Interviewer: How can a small helical binder grip a site that mixes greasy side chains, exposed loop backbone and scattered charges? That is the problem posed by this lumazine-binding protein from Pseudomonadota.

The target sequence is: MEAERQAIEAVVRDYVEGMVRADATLLRGAFHPDSRIVGHFGPDLQWISPEAFIAGLQAKGPVVAEGEAPVWRLESLDLTGDTALAKVTDVYAGLDFTDYLSLLKIDGRWRIVHKLFHLHG

The starting 64-residue minibinder is: QRELTEEDIRERVRAVLLRHGGNPNDPQFARRLAVMVDLYTQMYEAHLRRRRAGLEDDGDFEIN

Backbone model:
Amino acid sequence: MEAERQAIEAVVRDYVEGMVRADATLLRGAFHPDSRIVGHFGPDLQWISPEAFIAGLQAKGPVVAEGEAPVWRLESLDLTGDTALAKVTDVYAGLDFTDYLSLLKIDGRWRIVHKLFHLHG
Amino acid sequence: QRELTEEDIRERVRAVLLRHGGNPNDPQFARRLAVMVDLYTQMYEAHLRRRRAGLEDDGDFEIN
Repeated sequence: MEAERQAIEAVVRDYVEGMVRADATLLRGAFHPDSRIVGHFGPDLQWISPEAFIAGLQAKGPVVAEGEAPVWRLESLDLTGDTALAKVTDVYAGLDFTDYLSLLKIDGRWRIVHKLFHLHG
Repeated sequence: QRELTEEDIRERVRAVLLRHGGNPNDPQFARRLAVMVDLYTQMYEAHLRRRRAGLEDDGDFEIN
């Protein structure tokens, strides 16, 4: 149980680090390729693949300095067997988000299968 | 009451980033600015649509 929570937190860390650094390797490791990222970014409903998410981030480039830690917090983690729900708050480019992440353990690896996000503000 | 241009939005967002301690010589500053300008441009266009429909007033759009 503690090892599973640590593994999930590591996946969430890879997601946040990958996002702020526009690091495709970290993001592809964190997200299942068939996952979806869903939420409102301002007036726009996004319903995109992780590859589209990565492409959008890379078009902007890293939003933190090299070595700068992103601001994020795992607010809660509900773990049941090979299935988990994580609530995360994070900051991207000065924008505050709350993420609801669904994760599965697939072939021994935890992966994000859905991100539902809310942009505050 | 004149419509804001993208450059007007950029200037206002840039001012916000500078007030919060951003360093304009850092490469990430330009990237953060681009993200914020894209967002506020979309929000402003949505605001204009609602204003034309009588659902919002001029003062309902702010960049802080």

Designer: The binder meets the site with its second helix, where all the mutations lie. Structures and binding effects alike are computed estimates, untested by experiment. Each step is compared with the current lead, the best design so far.

Interviewer: Take M to E at position 43 with A to K at position 46. M43 grazes target G42 and P43, and A46 rests on that proline. What is the net effect?

Designer: A large predicted loss in binding, with no reliable pose. Two charged side chains may suit this small, uncharged patch poorly, though their effects can't be separated.

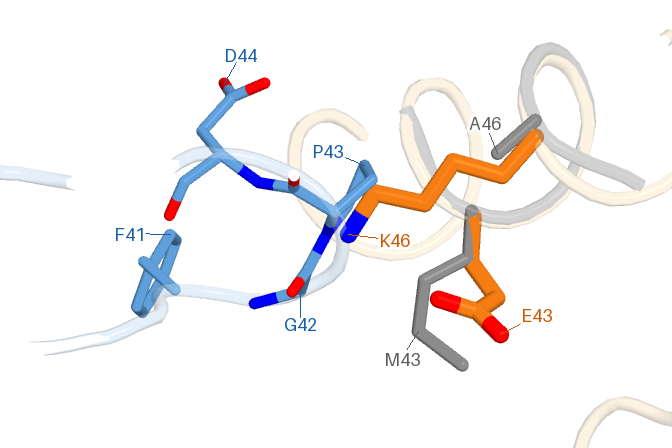
M to E at position 43 and A to K at position 46, overlaid on the earlier pose, with old side chains gray, new ones orange and target F41, G42, P43 and D44 blue. Each close-up shows one of several predicted models, with close polar atoms joined by dashes; the text goes by what most predictions agree on, which may be fewer bonds.

Interviewer: Binder R32 touches target V63 and A93, hydrogen-bonds to the V63 backbone and forms a salt bridge with E68. Does R to M at position 32 destabilize the association?

Designer: Yes, severely, and the prediction finds no convincing fit. Methionine can make neither polar interaction, which probably matters.

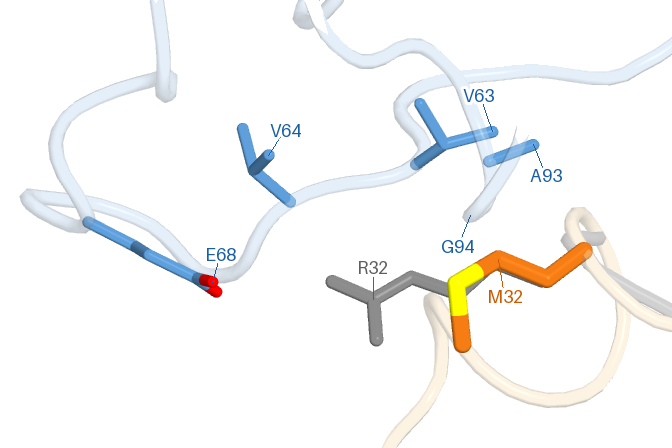
R to M at position 32, overlaid on the earlier pose near target V63, E68 and A93.

Interviewer: Binder R31 lies along target K60, G61 and P62, hydrogen-bonding to the proline's backbone. Does R to E at position 31 impair binding?

Designer: Yes, predicted binding is badly impaired and the pose is uncertain. Glutamate cannot donate that hydrogen bond, and backbone oxygens may repel it.

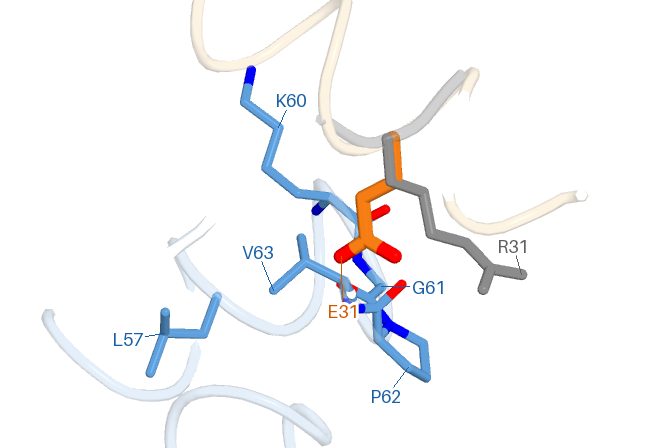
R to E at position 31, overlaid on the earlier pose near target K60, G61 and P62.

Interviewer: Binder L39 sits against target F41, L95 and L119. What is the net effect of L to Y at position 39?

Designer: A predicted gain, so this becomes the current lead. Tyrosine keeps those partners and also reaches target G42. Its ring likely covers the hydrophobic patch more fully.

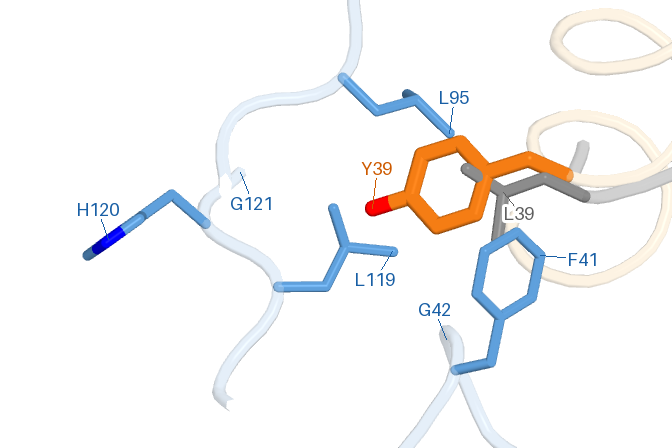
L to Y at position 39, beside target F41, G42, L95 and L119.

Interviewer: Binder Q42 leans on target P43. Does Q to Y at position 42 make the complex less stable?

Designer: Yes, far less stable in the model, with no trustworthy placement. A bulky ring may not fit beside this target loop.

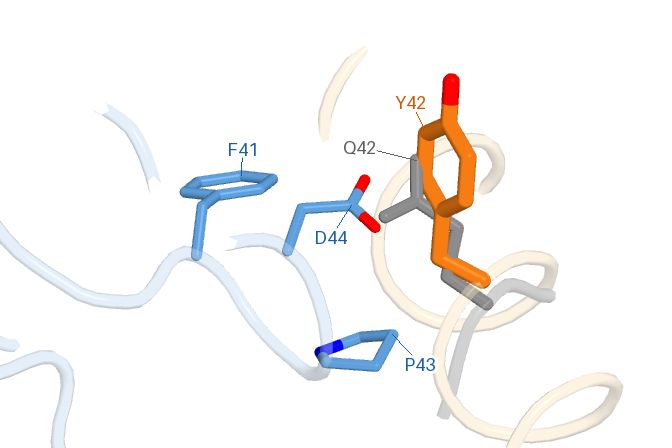
Q to Y at position 42, beside target F41, P43 and D44.

Interviewer: Does Y to T at position 39, replacing the ring against target F41, G42, L95 and L119, hurt binding?

Designer: Yes, predicted binding falls sharply, and no clear pose emerges. Threonine is probably too short and polar to cover that patch.

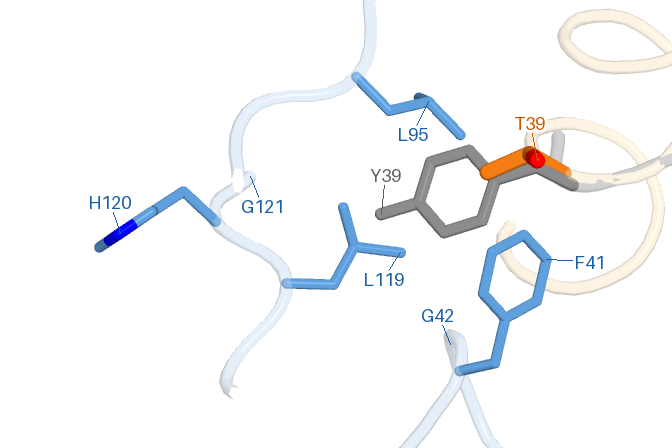
Y to T at position 39, overlaid on the earlier pose near target F41, G42, L95 and L119.

Interviewer: Now Q to M at position 28 with R to Y at position 32. Q28 touches target V63, V64 and A65, while R32 engages target V63, A93 and E68. What is the net result?

Designer: A heavy predicted loss, without a dependable pose. Losing the arginine could be enough, given the earlier methionine at 32, but this step isolates neither mutation.

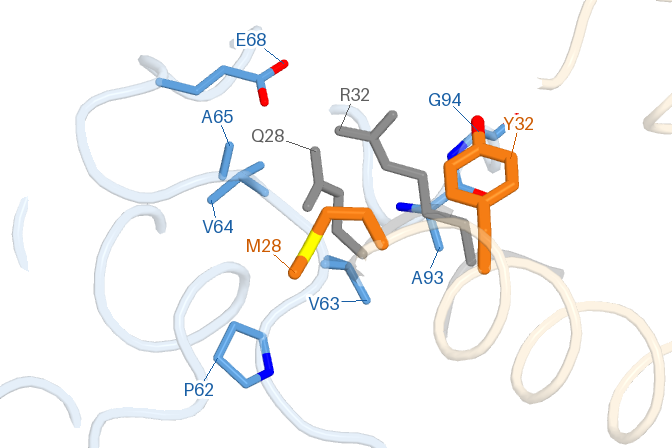
Q to M at position 28 and R to Y at position 32, beside target V63, V64, A65, E68 and A93.

Interviewer: Consider A to M at position 34 with Y to Q at position 39. The alanine only brushes target K60, and the tyrosine covers the patch around target F41. Is association weakened?

Designer: Yes, greatly, in a prediction that cannot place the binder securely. Polar glutamine seems a poor substitute for the ring, though the methionine may contribute.

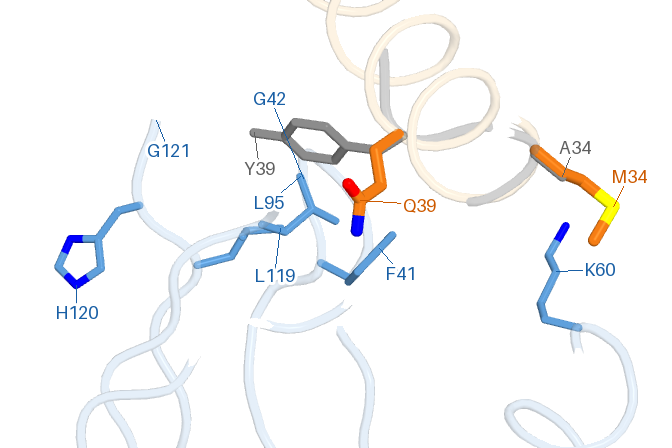
A to M at position 34 and Y to Q at position 39, overlaid on the earlier pose near target F41, K60, L95 and L119.

Interviewer: Binder D38 forms a salt bridge with target K60. Does D to W at position 38 impair binding?

Designer: Yes, computed binding is far worse and the arrangement is unclear. Tryptophan removes the lysine's charge partner and adds bulk, and either could be responsible.

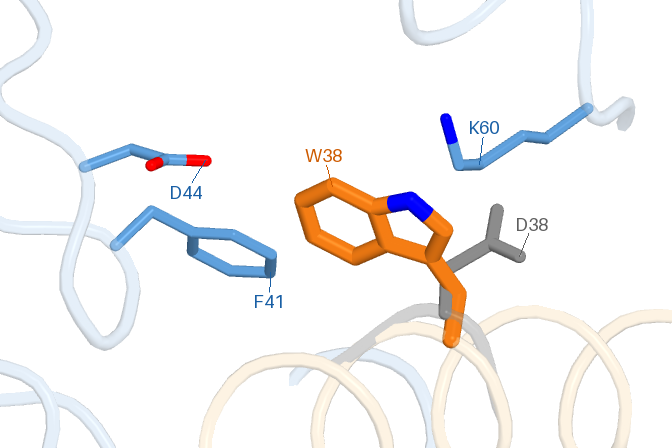
D to W at position 38, beside target F41, D44 and K60.

Interviewer: In the current lead, R31 touches target G61 and P62 and hydrogen-bonds to the P62 backbone. What does R to I at position 31 do overall?

Designer: It brings a large predicted loss. Isoleucine touches target K60, G61, P62 and V63, but makes no hydrogen bond. Together with the glutamate result, that suggests packing cannot replace arginine's polar grip.

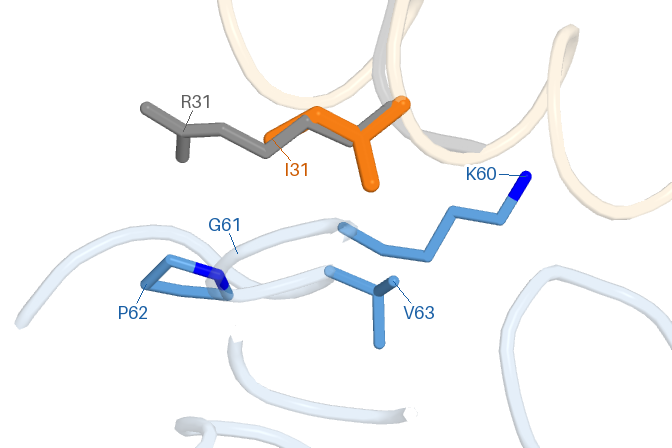
R to I at position 31, beside target K60, G61, P62 and V63.

Interviewer: Next is R to L at position 32 with Y to V at position 39. The old residues meet target V63, A93 and E68, and the patch around target F41, respectively. Does stability drop?

Designer: Yes, steeply in the prediction, with no credible pose. Lost polar bonds and reduced hydrophobic coverage may both count.

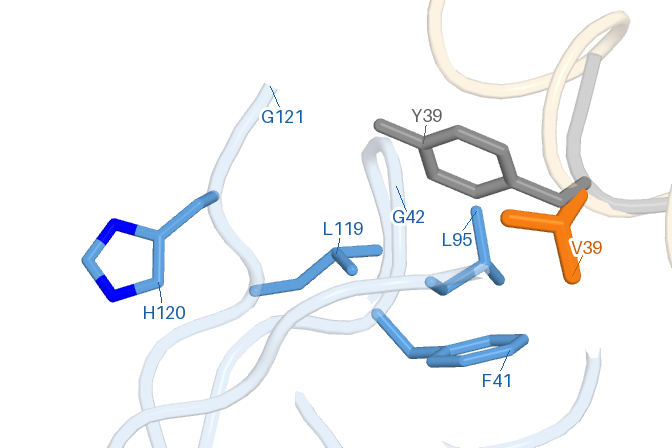
Y to V at position 39, beside target F41, G42, L95 and L119.

Interviewer: Take Q to A at position 28 with T to L at position 41. Q28 touches target V63, V64 and A65, while T41 has no consistent partner on the target. Is binding impaired?

Designer: No, predicted binding improves, and both mutations join the current lead. A28 keeps target V63 and V64, and L41 still lacks a steady contact. Binder R32 loses its salt bridge to target E68, and binder D26 now sits near that like charge. These contacts don't explain the gain, and neither mutation can be credited alone.

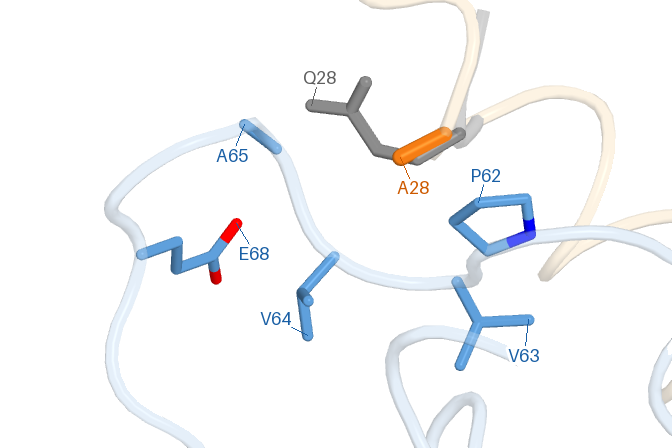
Q to A at position 28, beside target V63, V64, A65 and E68.

Interviewer: With that alanine against target V63 and V64, what is the net effect of A to V at position 28?

Designer: Essentially none is predicted, so alanine stays. Valine adds target A65, binder R32 regains its salt bridge, and the like-charge pairing disappears. Apparently these differences matter little on balance.

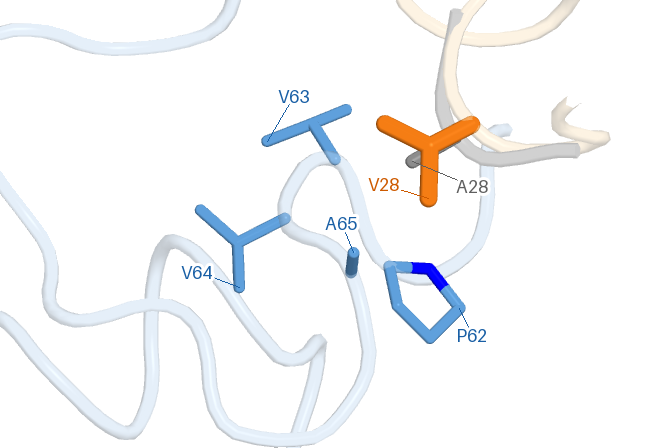
A to V at position 28, beside target V63, V64 and A65.

Interviewer: Binder V35 nestles among target K60, Y92 and A93. Does V to L at position 35 loosen the association?

Designer: Yes, the modeled association is much weaker, with no settled pose. Leucine reaches farther and may hold the helix off the surface.

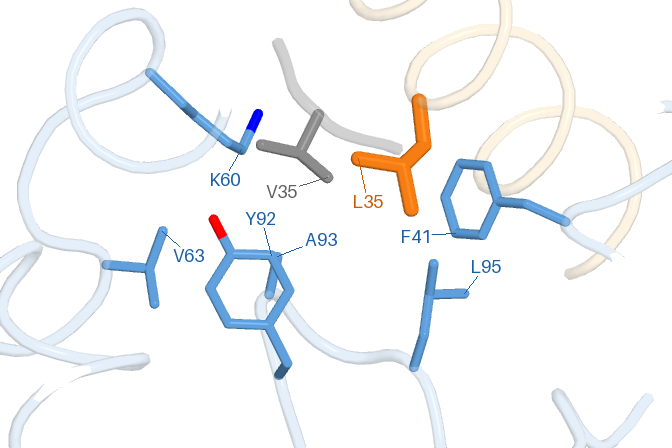
V to L at position 35, beside target K60, Y92 and A93.

Interviewer: Does Q to E at position 42, where glutamine rests on target P43, harm binding?

Designer: No, predicted binding is about the same, and the current lead keeps glutamine. Glutamate still touches target P43, although it lies near the like charge of target D44. Given the tyrosine result, size seems to matter more than charge here.

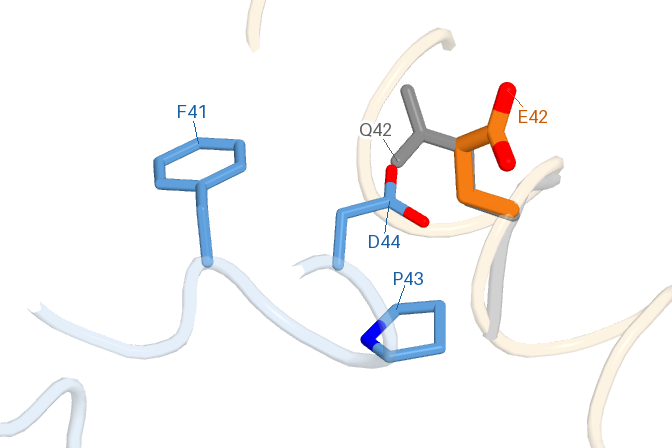
Q to E at position 42, beside target F41, P43 and D44.

Interviewer: Binder M36 contacts target A93 and L95. What is the net effect of M to L at position 36?

Designer: A predicted gain, carried into the current lead. Leucine touches only target L95, so added contact isn't the explanation. Perhaps its less flexible side chain costs less to fix in place.

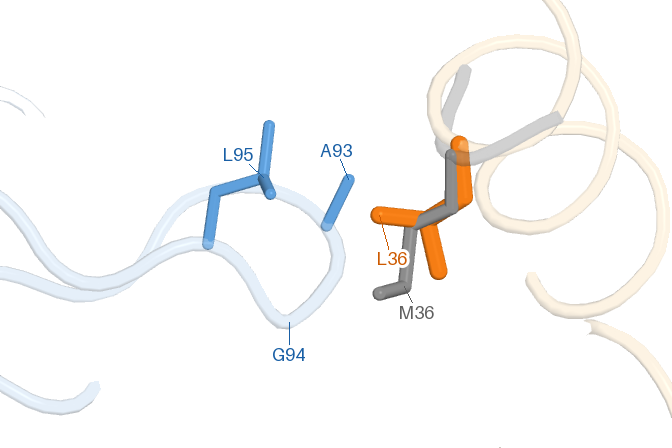
M to L at position 36, beside target A93, G94 and L95.

Interviewer: Does V to F at position 35, replacing the valine against target K60, Y92 and A93, destabilize the complex?

Designer: Yes, predicted stability falls a long way, and the binder's placement is unresolved. As with leucine there, the space probably cannot take a larger side chain.

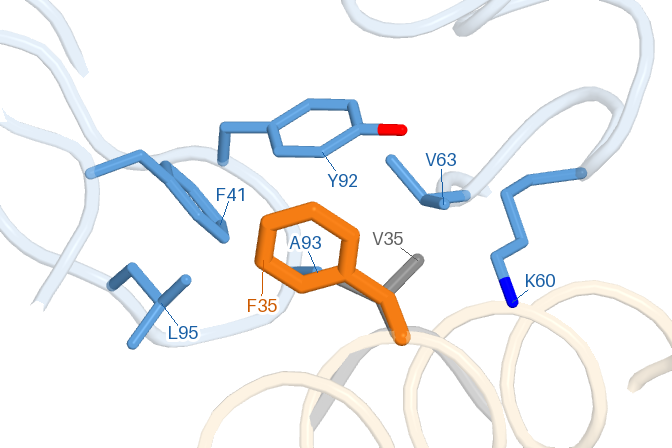
V to F at position 35, overlaid on the earlier pose near target K60, Y92 and A93.

Interviewer: Which design comes out best?

Designer: The one combining Q to A at position 28, M to L at position 36, L to Y at position 39 and T to L at position 41. It is predicted to bind far better than the start, with a confidently modeled interface.

Its sequence is: QRELTEEDIRERVRAVLLRHGGNPNDPAFARRLAVLVDYYLQMYEAHLRRRRAGLEDDGDFEIN

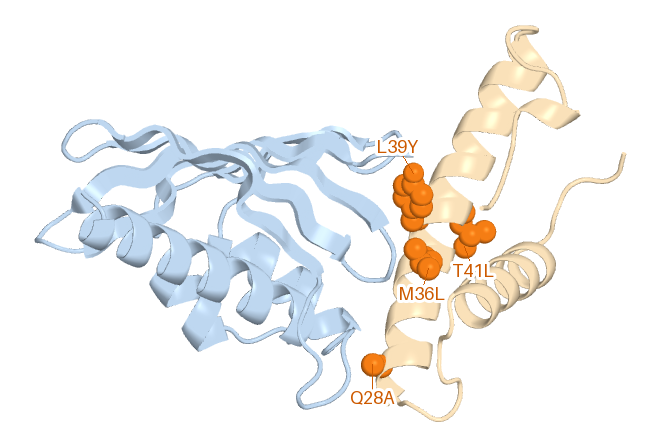
The final complex, with the target pale blue, the binder pale orange and side chains that differ from the start as orange spheres.

Interviewer: So what does this target want from a binder?

Designer: The predictions favor a closely fitted hydrophobic center: tyrosine at 39 over target F41, G42, L95 and L119, leucine at 36 against target L95, and compact valine at 35 by target Y92 and A93. Around it, they favor arginines at 31 and 32, hydrogen-bonding to the backbone of target P62 and V63, and aspartate at 38 paired with target K60. The salt bridge to target E68 appears dispensable. Position 28 accepts alanine or valine, and 42 accepts glutamine or glutamate.

They argue against replacing either arginine, enlarging 35, putting small or polar nonaromatic residues at 39, placing bulky rings at 38 or 42, and charging 43 and 46 together.